# Reading an antibody interface on a DUF1398 domain-containing protein

The surface this antibody Fv covers on its target, a DUF1398 domain-containing protein, centers on two loops and their flanking helices. It mixes small alanine and glycine residues with charged arginines and glutamates.

Target sequence: MNPSVLNDCLARALAGAMTFPETIERMIADGVERYDADLALLQMRHYGPDGGAHTEEIPLPRAPAVAAEFSAEGVKGAIASIQRREIGYPEFLRRIMAAGAAAYSVYLNGRKAIYFGRCGDFHVEPFPPPADLRGGNP

Starting Fv: VH: QVQLQESGPGLVKPSQTLSLTCSFSGFSLTTEGVYVGWIRQPSGKGLEWLAYIFANDFKLYNPSLKSRLTISKDTSKNQVSLKITSVTAADTAVYFCARGLFSRTSYWGQGTLVTVSS VL: DIQMTQSTSSLSASVGDRVTITCRASQRITELLAWYQQKPGKAVKLLIYYASYLQSGVPSRFSGSGSGTDYTLTISSLQQEDFATYFCQQNYGSTYTFGQGTKLEIK

Modelled complex:
């Protein structure tokens, strides 16, 4: 894992310059197998298969408090909005925090993300199917 | 209403630096995901993306031209500038300023012609 | 470096025709593709983003489709104001490569 590649991925995501599919491809190429976001600490942690790890701060302006109640519908709504390119990554983070997500994990080999509430509630979001299986992107 | 206006030298000699300014109105380059940047079009040819600058000052450059390009902004003047060093005849084109949001480049200027000639 | 190819440089059609313009990427781009319209003396206009989403204010006769490497722009019933040059653009690799353009001319 190269920290400068991971730093660049986050910087591009925060600017609105990079999409989730591009981020996933770059992270896989850099040897990331999974990553976590801690939305209480505003930190992101990347893990490789050899036990390597890299931590970054998430510079999020106007971060809301993480809501006490977890809303899977609120999380799904935010996911749909960022996938349609209607919001960027900072606003996505604000919306899932307001929906009660305290953390999330992305599993690149498992092709899923898991969003966690403050009481252990969770929502599993599978990656969209590979583009060669259908006409549109989710 | 969003408007963008390009301003440039018209004629530049080979090996000199080309300087372009985009003045815009109807928005501020402070909103998340908003960018302003430059696309050029040589006569009778296609569009070539040059550079974008984002509200948070993040910059993207066309990799084939990156060593020659510098993009900057002046938020207080609502201006974005581009410099292209060491110009050749291949840099003769119409230069467009454009504004976009999340890769949707929906507002374009009318373009300004720059000719590189000795 | 992602190359975008519009194999047809010029296309003739009549008002009322259904027109299809194609664009091919040199690699998969996960539907991260836009279509632009260029007319002389007018600002370039975004028509379609994310392969198939219609930009606000664009007439519904325009539609986009495709996946992987192959994408199309369709005009269901051509109007007089639709004679223009059309460009596809990928935004997958943060390099924003355009196709060469397809000029749509009156027959």

H: and L: mark the binder's heavy and light chains, and unprefixed residues belong to the target. Numbering runs sequentially along each chain rather than following an antibody scheme. All structures and binding effects here are computed, with none tested experimentally. Each variant puts one swap into the template, meaning the best design so far.

## 1. H:F58V

H:Phe58 in CDR-H2 rests against Arg12, Ala15 and Ala17. Swapping it for valine leaves predicted binding flat, so the template stays.

Valine touches Ala11, Arg12 and Ala15, and H:Gly33 gains a backbone hydrogen bond to Ala15. A smaller nonpolar group seems sufficient for this alanine-rich patch.

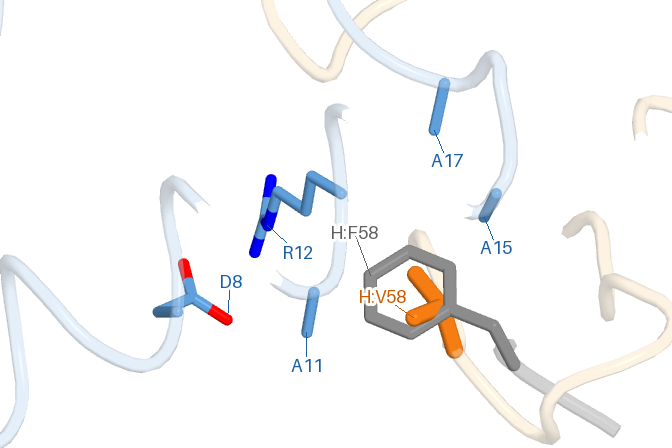
H:F58V near Ala11, Arg12 and Ala15, with the old side chain gray, the new one orange and target residues blue. Dashes in these pictures mark polar contacts in a single prediction; some don't hold up in repeat predictions, and the text doesn't count them.

## 2. H:F54R

This variant puts arginine in place of CDR-H2's H:Phe54, which lies against Ala17. It is predicted to be a far weaker binder than the template and is dropped.

The modeled complex is too uncertain to read contacts from. Plausibly, a charged group cannot replace a ring covering a small nonpolar surface.

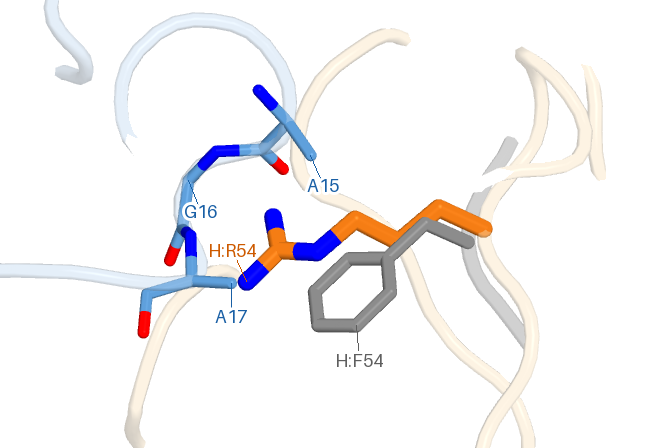
H:F54R laid onto the template's pose, beside Ala15, Gly16 and Ala17.

## 3. H:L101R

H:Leu101 in CDR-H3 has no consistent target contact. With arginine introduced, predicted affinity rises, and this variant becomes the template.

Arginine finds no consistent partner either, so the contacts do not explain the gain.

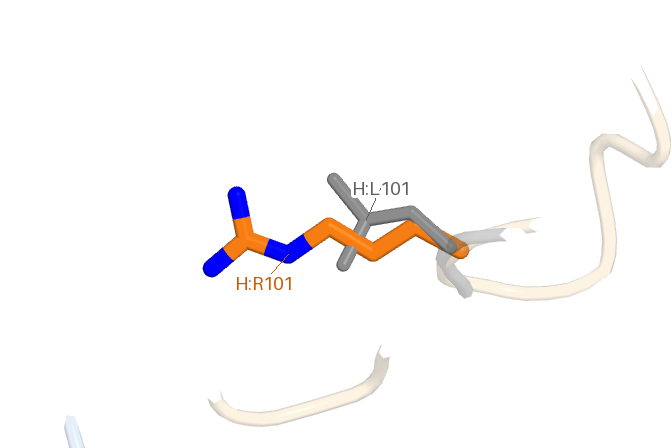
H:L101R, with no target residue close enough to draw.

## 4. L:R28Y

L:Arg28 in CDR-L1 forms a salt bridge with Asp132. Tyrosine here brings predicted binding down from the template's level, so arginine stays.

The ring meets Ala131 and Leu133, while H:Glu32 loses its salt bridge to Arg62 and its proximity to like-charged Glu91. The new packing may not repay the lost positive charge.

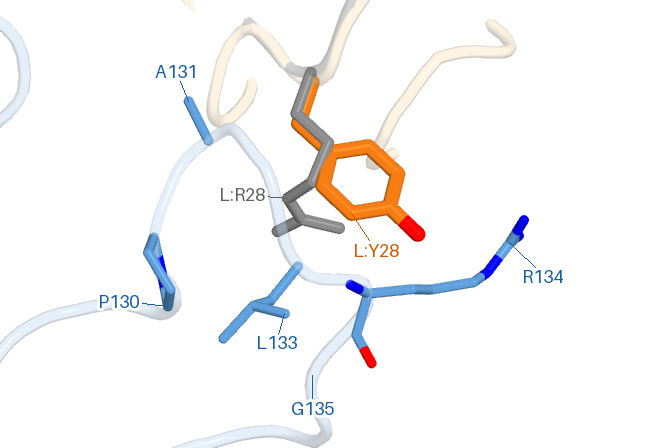
L:R28Y near Ala131 and Leu133, with the old binder laid onto the new pose.

## 5. L:R28K

Here lysine replaces the same arginine, the partner of Asp132. The variant is predicted to be neither stronger nor weaker, and the template stands.

Lysine makes no lasting contact, so the salt bridge itself looks dispensable. Given the tyrosine result, charge or flexibility may matter more.

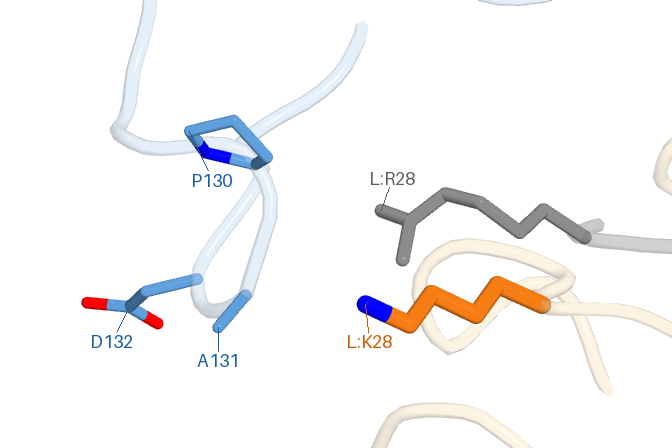
L:R28K beside Pro130, Ala131 and Asp132.

## 6. L:L32Y

L:Leu32 in CDR-L1 touches Thr19. With tyrosine introduced, computed affinity holds steady, and leucine is retained.

Tyrosine spans Thr19, Pro21 and Arg85, and CDR-L3 gains hydrogen bonds to Thr19 and Glu22. However, H:Phe102 loses contact with Gly16 and L:Tyr92 with Glu22, so the changes may cancel.

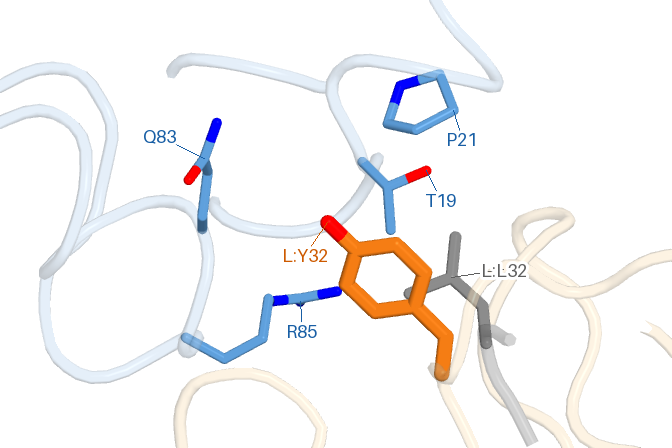
L:L32Y among Thr19, Pro21 and Arg85.

## 7. H:F102L

H:Phe102 in CDR-H3 nestles against Gly16, Arg85, Ile87 and Gly88, and its backbone hydrogen-bonds to Arg85. The leucine swap leaves modeled binding level with the template and is not kept.

Only the Ile87 contact survives. That hydrophobic contact may be the useful part of what the ring does.

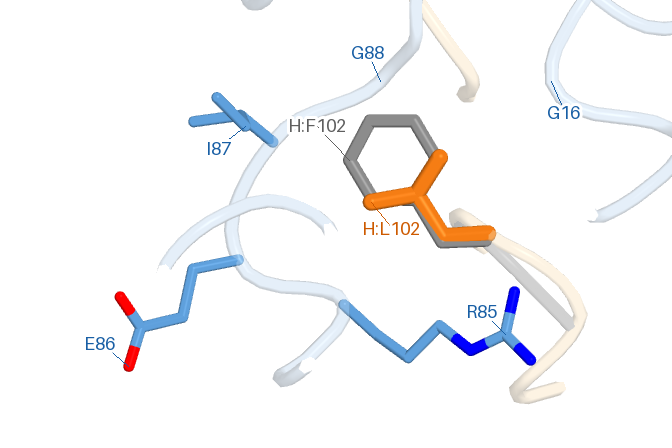
H:F102L beside Gly16, Arg85, Ile87 and Gly88.

## 8. H:F58D

This variant has aspartate in place of H:Phe58, which covers Arg12 and Ala15 in the current template. It is predicted to be much the weaker binder and is discarded.

Aspartate holds no steady contact, and H:Glu32 loses its salt bridges to Arg62 and Arg94, although new contacts form around Arg84 and Arg85. Since valine is tolerated, the likely problem is a carboxylate on a nonpolar patch, where shedding water is costly.

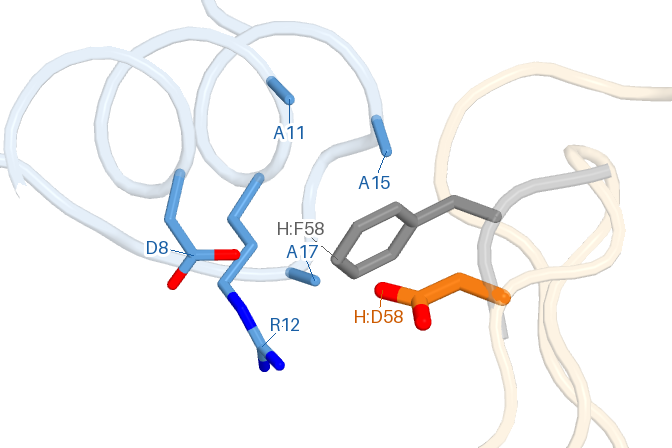
H:F58D near Asp8, Arg12 and Ala15.

## 9. L:G93E

L:Gly93 in CDR-L3 only grazes Glu22. With glutamate introduced, expected affinity rises, and the swap joins H:L101R in the template.

Glutamate just brushes Glu22 and Arg26. Elsewhere, L:Tyr50 settles against Arg85, and H:Glu32 trades its Arg62 salt bridge for a hydrogen bond to the Glu91 backbone. Attraction to Arg26 could contribute, but such light contact leaves the cause unclear.

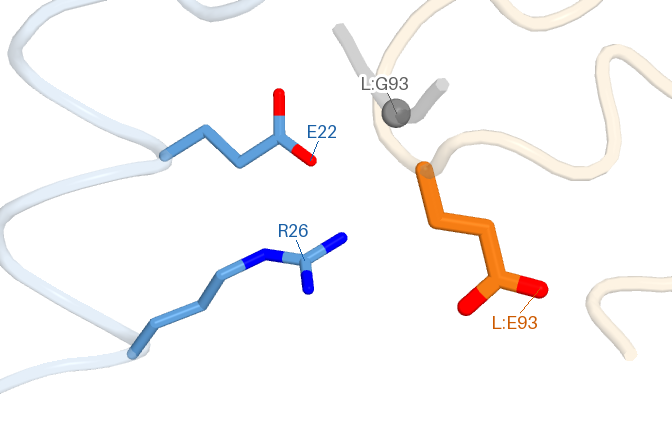
L:G93E beside Glu22 and Arg26.

## 10. H:S103K

H:Ser103 in CDR-H3 has no stable partner in the current template. Lysine here takes predicted binding up, and the swap is carried forward.

Lysine hydrogen-bonds to the Ala17 backbone, lies along Thr19 and forms a salt bridge with Glu22. Its reach and positive tip probably suit this spot well enough to outweigh losing the L:Glu31 salt bridge to Arg134 and the L:Ser94 hydrogen bond to Arg12.

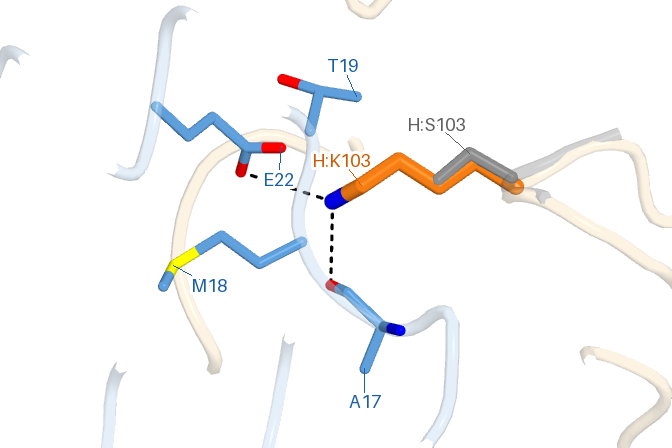
H:S103K with Ala17, Thr19 and Glu22.

## 11. L:Y92R

In this variant arginine replaces CDR-L3's L:Tyr92, which leans on Glu22 and hydrogen-bonds to Glu25. It is predicted to bind about as well as the template, which stays.

Arginine forms a salt bridge with Glu25 but gives up the Glu22 packing, apparently an even trade. Exposed ion pairs often add little because water competes for both partners.

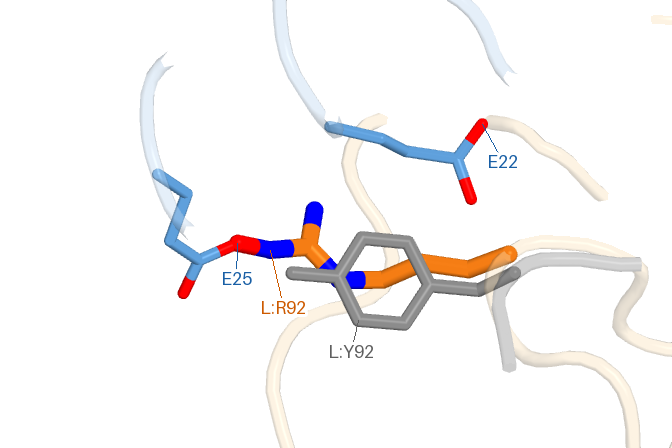
L:Y92R beside Glu22 and Glu25.

## 12. H:F58E

H:Phe58 now sits against Ala11, Arg12 and Ala15. With glutamate introduced, modeled affinity falls sharply, so phenylalanine remains.

Glutamate keeps only Ala15, while H:Leu60 picks up Arg12. Neither acid pairs with that arginine, reinforcing the inference that this position needs nonpolar contact.

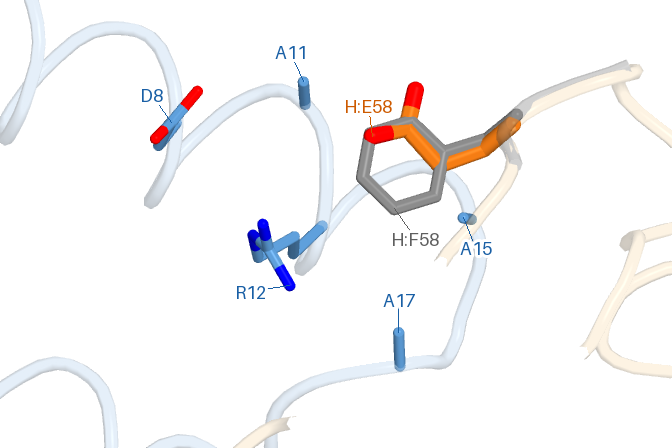
H:F58E near Ala11, Arg12 and Ala15.

## 13. H:K103D

H:Lys103 engages Ala17, Thr19 and Glu22. Swapping it for aspartate sends predicted binding far below the template's, and lysine stays.

Aspartate scarcely reaches Thr19, and L:Leu32 loses contact with Glu22, though L:Ser94 regains its bond to Arg12. The short acid forfeits lysine's polar contacts and probably repels Glu22.

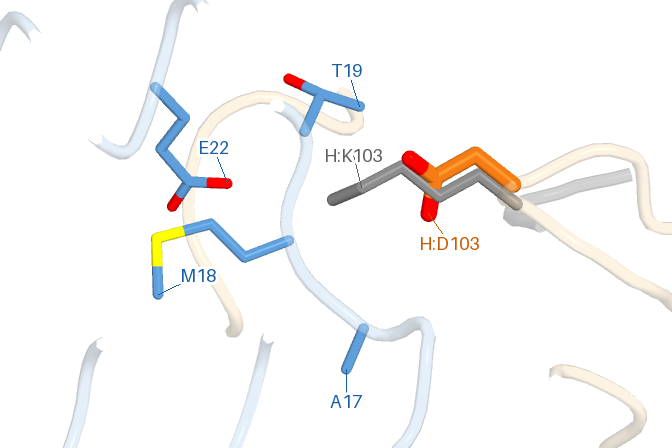
H:K103D with Ala17, Thr19 and Glu22.

## 14. H:N56W

This variant places tryptophan at CDR-H2's H:Asn56, which touches Ala15. It is the weaker binder by prediction and is set aside.

Tryptophan leaves Ala15 for Leu14, Pro61 and Pro90. The wider contact does not obviously explain the loss, though the bulky ring may fit awkwardly.

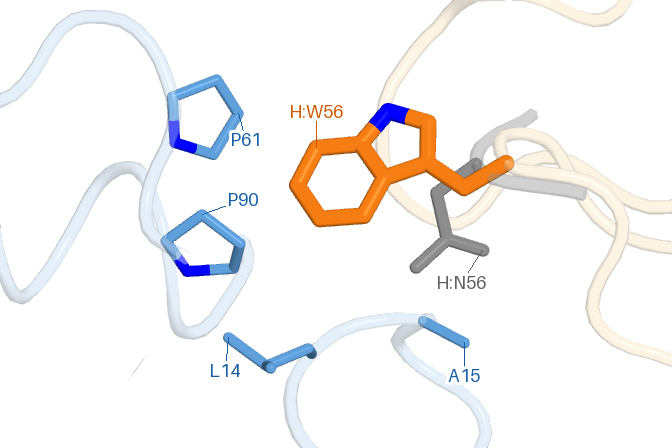
H:N56W among Leu14, Ala15, Pro61 and Pro90.

## 15. H:F102Y

H:Phe102 contacts Gly16, Arg85, Ile87 and Gly88. With tyrosine introduced, predicted affinity is essentially unchanged, so the template stands.

Tyrosine loses Arg85 but adds a hydrogen bond to the Gly88 backbone. Elsewhere, L:Thr30 meets Pro21 and H:Glu32 loses its bond to Glu91. Phenylalanine, leucine and tyrosine all touch Ile87, which may be why they fare alike.

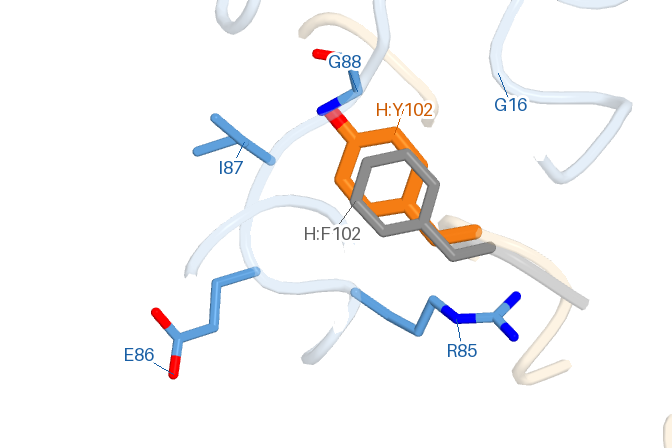
H:F102Y beside Gly16, Arg85, Ile87 and Gly88.

## What this target wants

The best design carries H:L101R, L:G93E and H:S103K, and is predicted to bind far better than the start.

Final Fv: VH: QVQLQESGPGLVKPSQTLSLTCSFSGFSLTTEGVYVGWIRQPSGKGLEWLAYIFANDFKLYNPSLKSRLTISKDTSKNQVSLKITSVTAADTAVYFCARGRFKRTSYWGQGTLVTVSS VL: DIQMTQSTSSLSASVGDRVTITCRASQRITELLAWYQQKPGKAVKLLIYYASYLQSGVPSRFSGSGSGTDYTLTISSLQQEDFATYFCQQNYESTYTFGQGTKLEIK

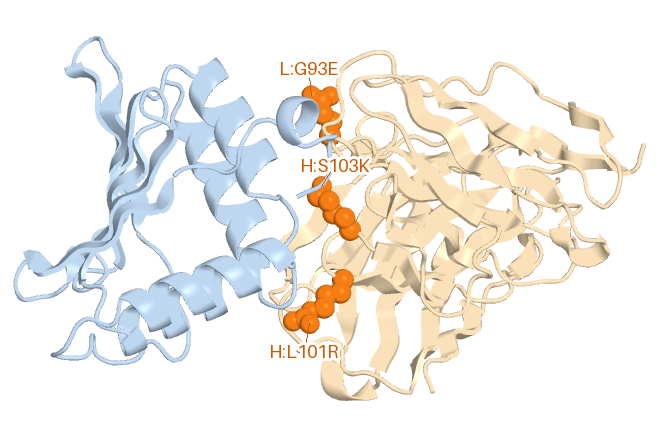
The final complex, with the target pale blue, the binder pale orange and side chains that differ from the start as orange spheres.

The predictions favor nonpolar cover for Ala11, Ala15 and Ala17, supplied by H:Phe54 and by phenylalanine or valine at H:58. In CDR-H3, they favor a hydrophobic or aromatic residue at H:102 against Ile87, and lysine at H:103 reaching Glu22. Around these, H:Glu32 pairs with Arg94, L:Tyr50 bonds to Arg85, and either tyrosine or arginine at L:92 engages Glu25. H:Arg101 and L:Glu93 are also favored, without a clear structural reason.

The swaps to avoid, by the same predictions, are acids at H:58, aspartate at H:103, arginine at H:54, tryptophan at H:56 and tyrosine at L:28. Extra contacts alone are a poor guide here, and matching the local charge and polarity appears to count for more.